# Editing a nanobody against a Sphingomonas head-tail adaptor protein

The nanobody covers a patch of strands and loops on the head-tail adaptor protein of Sphingomonas sp. Leaf67, where hydrophobic and charged side chains lie close together. All structures and outcomes here are computed, and none has been checked by experiment.

Target sequence: MDPFAMAIDAQYRAPGSVAADYWAGGGTLPPVPVRIIRSRPDRIERFAGFQIDVRTETFEVRRSEVAQPVIGDLIAVGDERFEVLIEPQIDVEGLSWIMLAEPRA

Starting binder: QVQLVESGGGLVQAGGSLRLSCAASGSTSGIVKMGWYRQAPGKQREVVATSTIGGSTNYADSVKGRFTISRDNDKNTVDLQMNNLKPEDTADYYCRALKLVSPFSVVAYWGQGTQVTVSS

A model of the two together, with the target as the first chain:
């Protein structure tokens, strides 16, 4: 048993993880249930006298649950839907994907 | 900074067509998503269509099959072909661009809008 895989799996069972549905294939494939870790910036950026309010979130999902995430994939958390904006990045352990996403109405 | 200029709005009869165009200029490197939003009088702004740099597109249910978004990444333009227009499509139409400014931070830019009026 890989102790890093065991530690990652325990993290996704902890209260800091949440249930979600993942639409792979650029959002075209049927949804599959996954566990995710989500985070977002807690500040609004201002630029050149304008308030620029872009609500994005970072999502992490185990590679064992989503093999090849791509730009345009959808993540649903309850009533909220998010679209992956940039090429997903593998974490340093090679066990989780890190994704930046924007709310999609 | 990114500047967005919309064009192509106007008055058209129901069943007609219009093509909106949005050109992005300035510091356009890093734009990852562009799209069209609209706001009818007394209503909240809503998404109409979006296109990501990866080619993924999304449409509001009310326009699917009638509107087509197309993007030219080399020119940093995004067009919206609107066919079979209905009076309920009457709104101010706004271009939006999302630019990646650090590994996990984005900034949104908005155009000034172009008015579309569909007469019955």
């Amino acid at each position: 048993m890989d102790p890093f895989a065991m530690a990652i799996d325990a993290q996704y069972r902890a209260p800091g993880s949440v249930a979600a549905d993942y639409w792979a294939g650029g959002g075209t494939l049927p949804p599959v249930p996954v566990r995710i870790i989500r985070s977002r910036p807690d500040r609004i950026e201002r630029f050149a006298g304008f308030q620029i309010d872009v609500r994005t979130e970072t999502f992490e999902v185990r590679r064992s649950e989503v093999a090849q995430p791509v730009i345009g994939d959808l993540i649903a958390v309850g009533d909220e839907r998010f679209e992956v904006l940039i090429e997903p990045q593998i974490d340093v352990e090679g066990l989780s994907w890190i994704m930046l996403a924007e709310p999609r109405a | 900074q990114v500047q967005l200029v919309e064009s192509g709005g106007g008055l058209v009869q129901a069943g007609g067509s219009l093509r909106l165009s949005c050109a992005a200029s300035g510091s356009t490197s890093g734009i990852v998503k562009m799209g069209w939003y609209r706001q009818a009088p007394g209503k909240q702004r809503e998404v109409v269509a979006t296109s990501t740099i990866g080619g993924s597109t999304n449409y509001a249910d009310s326009v699917k099959g009638r509107f087509t978004i197309s993007r030219d990444n080399d020119k940093n333009t995004v067009d919206l072909q609107m066919n079979n227009l209905k009076p309920e499509d009457t709104a101010d139409y706004y271009c939006r661009a999302l630019k990646l400014v650090s590994p996990f931070s984005v900034v949104a830019y908005w155009g000034q809008g172009t008015q579309v009026t569909v007469s019955s």

Numbering is sequential along each chain, not by an antibody scheme. Every edit is to the binder, and each variant is built from and compared with the incumbent, the best design so far.

1. Q: Binder N58, in CDR2, hydrogen-bonds to and rests against target R104. What does N58D do? A: The modelled interface deteriorates. No reliable pose emerges to explain why, but an acid near an arginine evidently does not guarantee a gain.

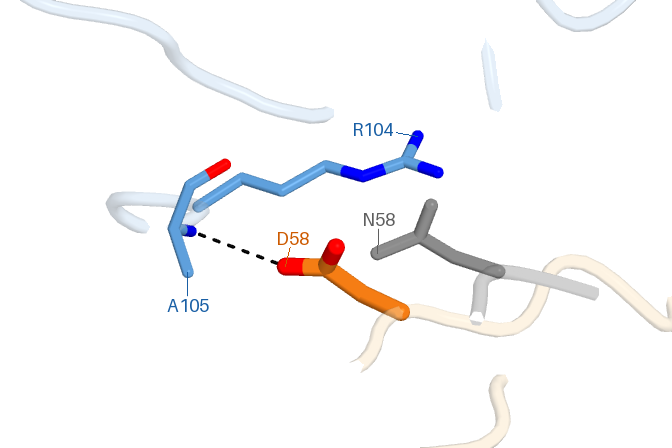
N58D near target R104 and A105, with the old side chain gray, the new one orange and target residues blue. Only one of the repeated predictions is pictured each time, with dashes for its possible hydrogen bonds; the text goes by what most predictions agree on, which may be fewer bonds.

2. Q: Binder S105, in CDR3, grazes target L100. How does S105R fare? A: Predicted binding is essentially unchanged, so the incumbent stays. The arginine finds no lasting partner, while binder L98 loses contact with target L85, and binder L100 with target I86.

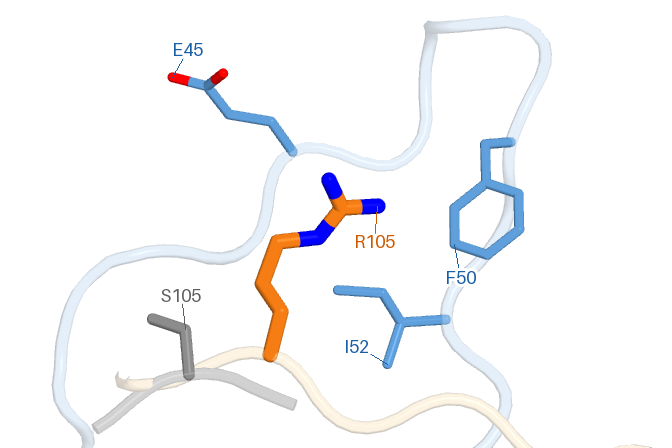
S105R with target E45, F50 and I52.

3. Q: In CDR3, binder L98 lies against target V54 and L85, and binder F104 against target I98 and L100. What follows from L98H with F104M? A: The variant underperforms badly in silico and cannot be placed with confidence. Two hydrophobic contacts are altered together, so either edit could be responsible.

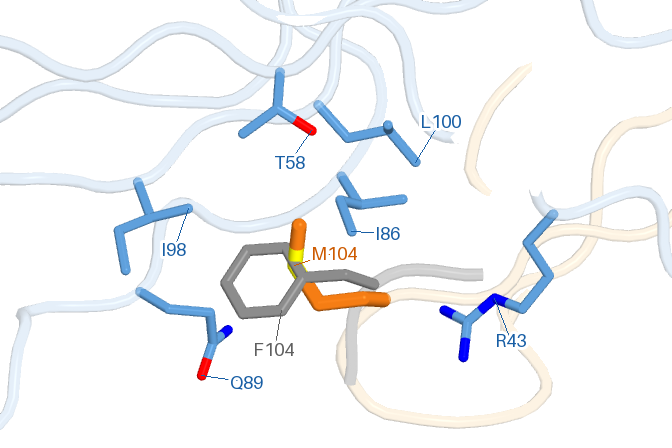
F104M with target residues including I86, I98 and L100.

4. Q: What if L98F changes that same leucine while P103W replaces a CDR3 proline that brushes target I86? A: The pair is predicted to weaken binding greatly, leaving the pose uncertain. Either larger ring might crowd the interface, and losing proline might loosen the loop.

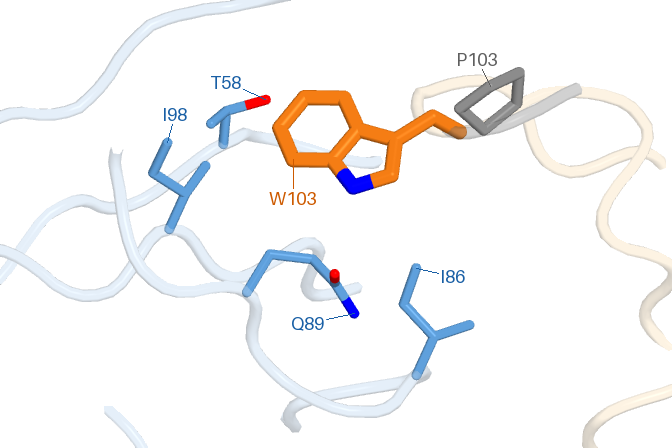
P103W with target T58, I86, Q89 and I98.

5. Q: Binder V107, in CDR3, sits against target I52. How does V107W do alongside L98D, P103V and S105K? A: The modelled interface deteriorates severely, with no dependable pose. A charge beside hydrophobic target V54 and L85 is a plausible cause, though the four edits cannot be separated.

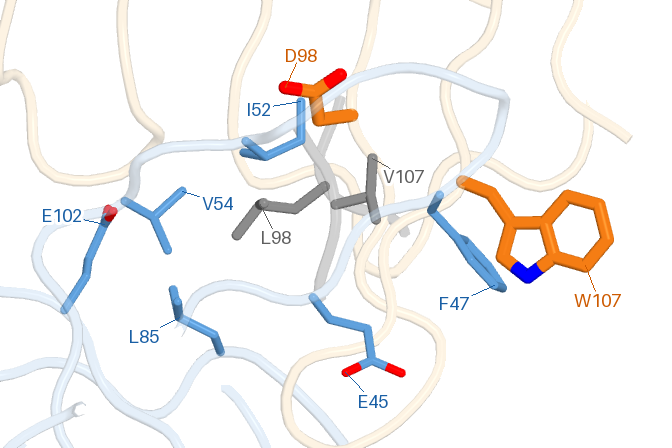
L98D and V107W with target residues including I52, V54 and L85.

6. Q: Binder S56, in CDR2, skims target G26, G72 and E83, while binder V106, in CDR3, presses on target V54. What comes of S56N with V106N? A: Predicted binding weakens sharply, and the pose is unresolved. A polar amide may suit target V54 poorly, but S56N could also contribute.

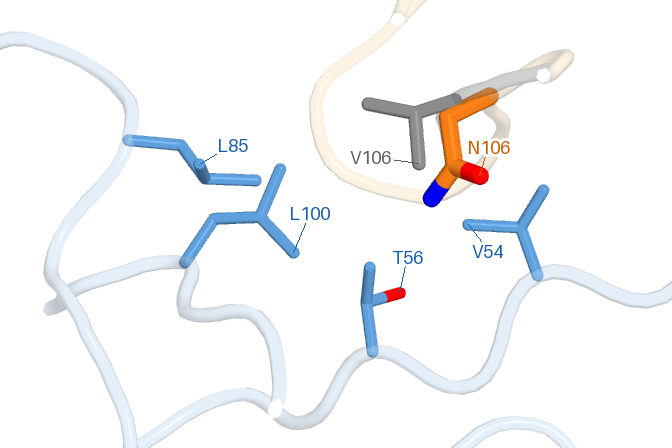
V106N laid onto the incumbent's pose, with target V54, T56, L85 and L100.

7. Q: What does L98Y alone do at the contact with target V54 and L85? A: It underperforms by a wide margin in silico. No trustworthy pose results; the larger, hydroxyl-tipped ring probably fits poorly where leucine sits.

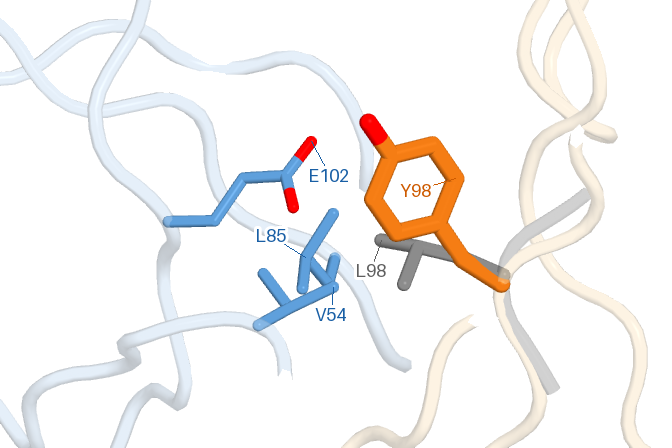
L98Y with target V54, L85 and E102.

8. Q: In CDR3, binder R96 forms a salt bridge with target E102, and binder Y109 has no stable target contact. How does R96Y with Y109F compare? A: The modelled interface deteriorates greatly, and placement becomes uncertain. Tyrosine cannot form the salt bridge, which makes R96Y the likelier cause, although it is not tested alone.

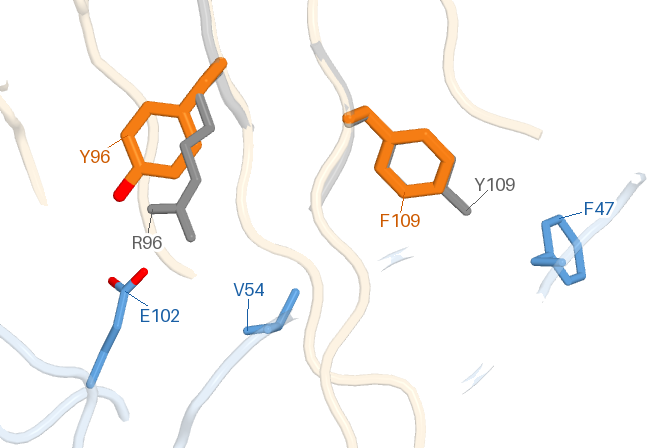
R96Y and Y109F laid onto the incumbent's pose, with target F47, V54 and E102.

9. Q: L98K puts a flexible, positive side chain in place of the leucine on target V54 and L85. What happens? A: The edit is predicted to weaken binding severely, with no settled pose. Burying a charge against those hydrophobic residues may be too costly, even with target E102 nearby.

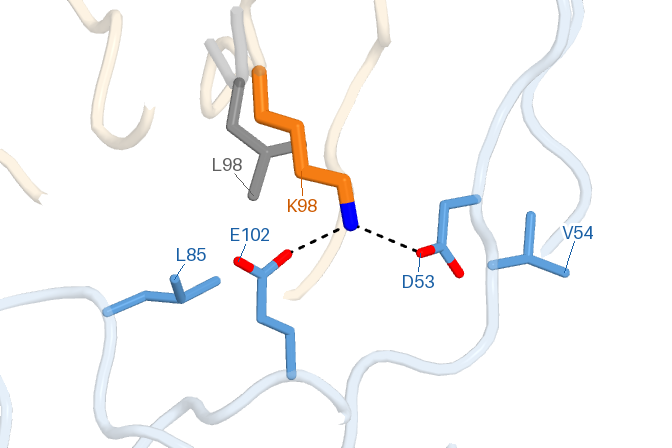
L98K with target D53, V54, L85 and E102.

10. Q: F104V exchanges the ring on target I98 and L100 for a smaller hydrophobic group. What is the result? A: In silico, the variant underperforms heavily. Its contacts cannot be assigned reliably, but valine likely lacks the reach and surface area of phenylalanine.

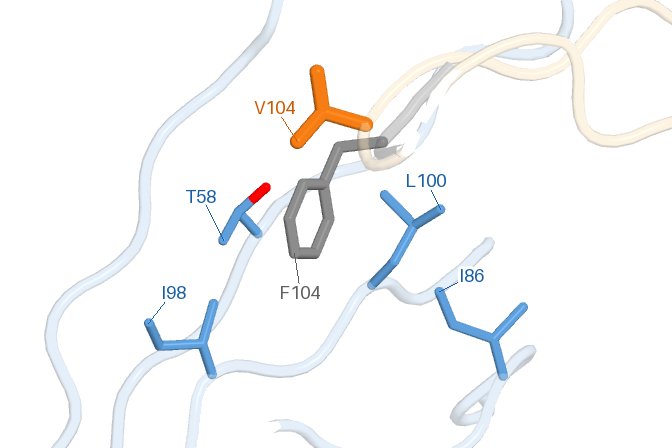
F104V with target T58, I86, I98 and L100.

11. Q: Binder T50, in CDR2, makes no persistent contact with the target. What does T50V do? A: The modelled interface deteriorates sharply, and no convincing pose remains. The contacts do not explain this; the threonine hydroxyl might support the binder's own structure.

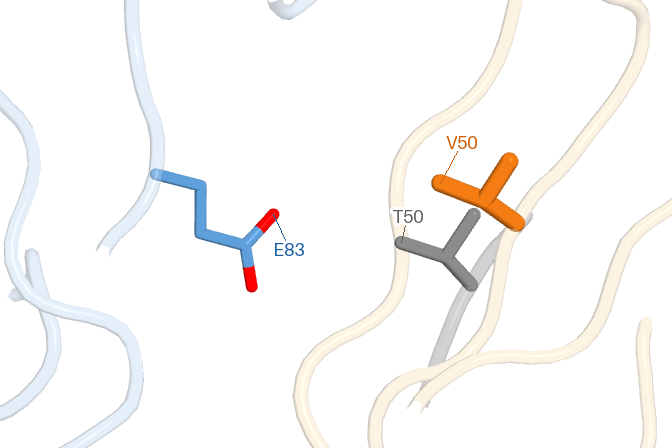
T50V with target E83.

12. Q: How does N58T, another replacement for the asparagine bonded to target R104, turn out? A: It underperforms in silico and leaves the pose in doubt. Threonine can form hydrogen bonds, but its branched shape may sit awkwardly here.

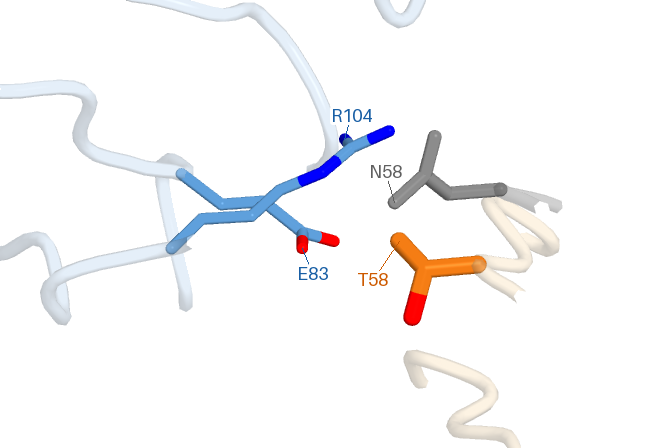
N58T with target E83 and R104.

13. Q: Binder T57, in CDR2, has no regular target partner, while binder V107 touches target I52. What about T57A with V107Y? A: Together they are predicted to weaken binding. Without a firm pose, tyrosine's bulk and the loss of threonine both remain possible causes.

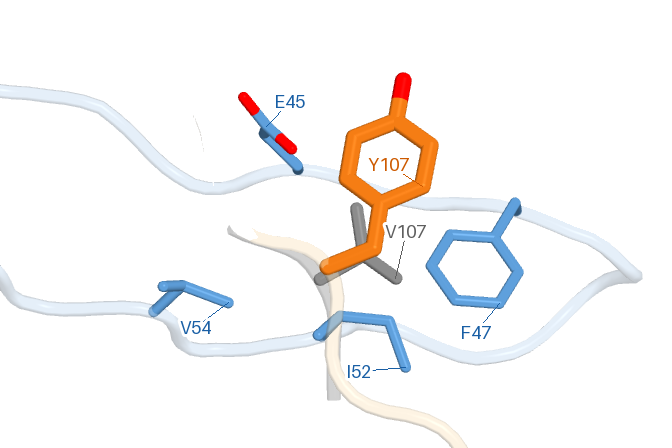
V107Y with target E45, F47, I52 and V54.

14. Q: Binder L100, in CDR3, leans on target I86. What happens when L100D joins R96F, F104L and S105D? A: The modelled interface deteriorates drastically, and the binder has no clear placement. Removing a salt-bridge partner, shrinking the ring and adding acids near hydrophobic residues could each contribute.

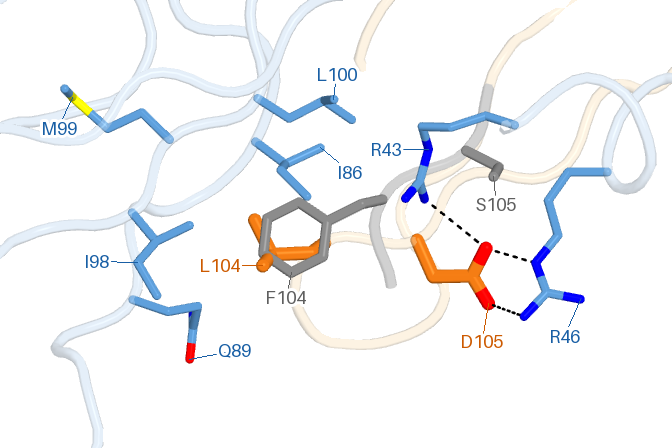
F104L and S105D with target residues including I86, I98 and L100.

15. Q: Binder I53, in CDR2, only brushes target I71. How does I53V fare? A: It performs about the same in silico, and the starting design remains the incumbent. Valine keeps the same faint contact, suggesting that the extra carbon matters little.

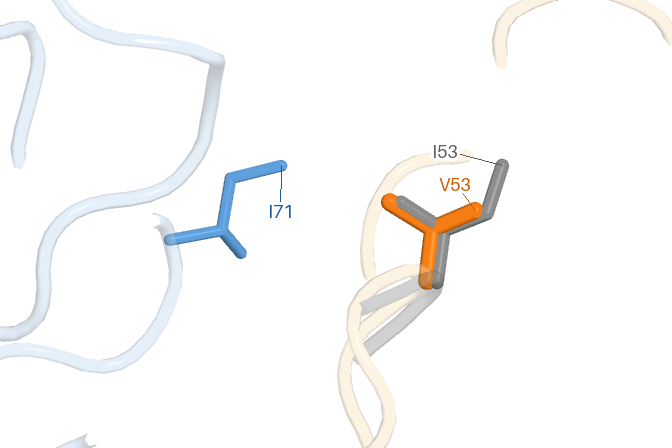
I53V with target I71.

16. Q: Binder G54, in CDR2, grazes target I71, and binder A108, in CDR3, grazes target I52 and V54. What do G54A and A108E do? A: The modelled interface improves, and this variant becomes the incumbent. Binder A54 now rests on target I71, binder E108 on target V54, and binder V107 also reaches target Q51. Alanine's methyl and glutamate's carbon stem plausibly fill gaps, though neither edit can be credited alone.

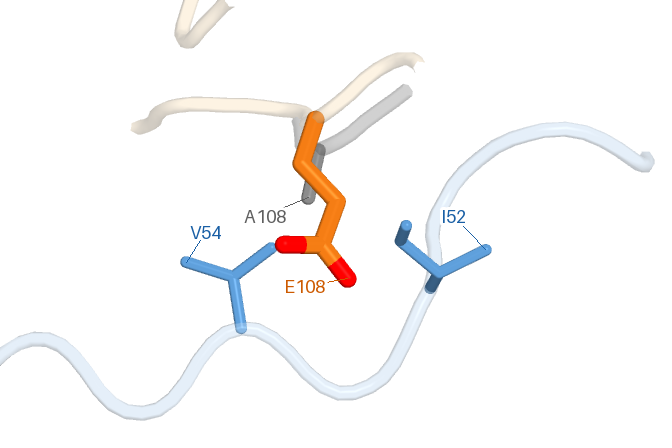
A108E with target I52 and V54.

17. Q: In the incumbent, binder S105 lightly touches target Q51 and L100. What follows from S105I? A: It is predicted to strengthen binding and is carried forward. Isoleucine settles against target F47; binder V106 gains target L85, while binder V107 loses target Q51. A hydrophobic side chain probably suits the aromatic ring better than serine or arginine does.

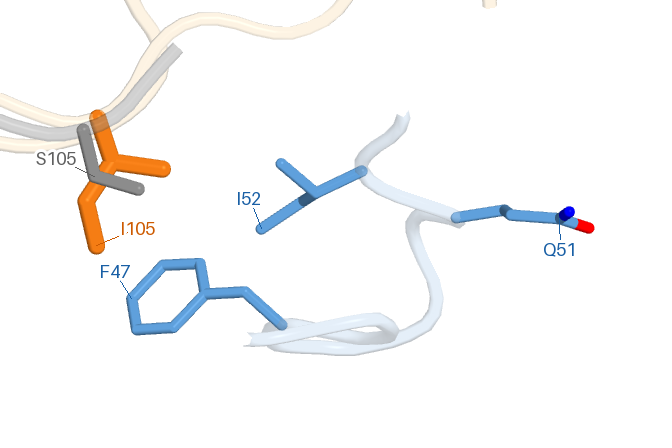
S105I with target F47, Q51 and I52.

18. Q: Binder G30, in CDR1, has no lasting target contact, and binder S56 skims target G26, I71, G72 and E83. Binder N58 now lies against target R104 without a hydrogen bond, and binder S102, in CDR3, against target F47. How do G30N, S56T, N58S and S102A fare together? A: The variant outperforms the incumbent in silico, and all four edits are kept. Binder T56 nestles against target G72, and binder S58 both touches and hydrogen-bonds to target R104. Binder N30 and A102 hold no steady contacts, so the CDR2 edits are plausible contributors, but none is isolated.

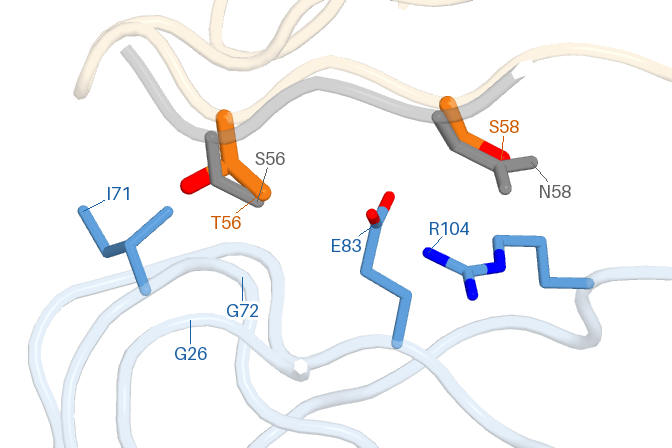
S56T and N58S with target G26, I71, G72, E83 and R104.

The best design overall carries G30N, G54A, S56T, N58S, S102A, S105I and A108E. It far outperforms the start in silico, and its interface is predicted with moderate confidence.

Final binder: QVQLVESGGGLVQAGGSLRLSCAASGSTSNIVKMGWYRQAPGKQREVVATSTIAGTTSYADSVKGRFTISRDNDKNTVDLQMNNLKPEDTADYYCRALKLVAPFIVVEYWGQGTQVTVSS

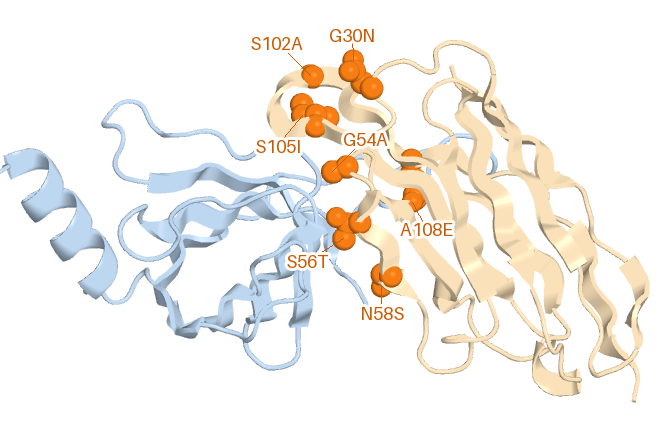
The final complex, with the target pale blue, the binder pale orange and side chains that differ from the start as orange spheres.

The predictions favor a hydrophobic CDR3 flanked by positive charges. Binder L98, L100 and V106 cover target L85, I86 and V54, while binder F104 spreads over target I86, Q89, I98, M99 and L100. Binder K33, in CDR1, forms salt bridges with target E83 and E102, and binder R96 also pairs with target E102.

Around this core, the favored design has compact CDR2 side chains: alanine at 54 joining binder T52 on target I71, threonine at 56 on target G72, and serine at 58 bonded to target R104. Binder E108 reaches target V54. Isoleucine is favored at binder 105, although its contact with target F47 is not among the final design's main ones.

The predictions argue against tyrosine or lysine at binder 98, where every variant lacking leucine does far worse, and against valine at 104 or 50 and aspartate or threonine at 58. With less certainty, since these edits come in combinations, they also discourage removing the charge at binder 96, making 100 or 106 polar, and placing a large ring at 107.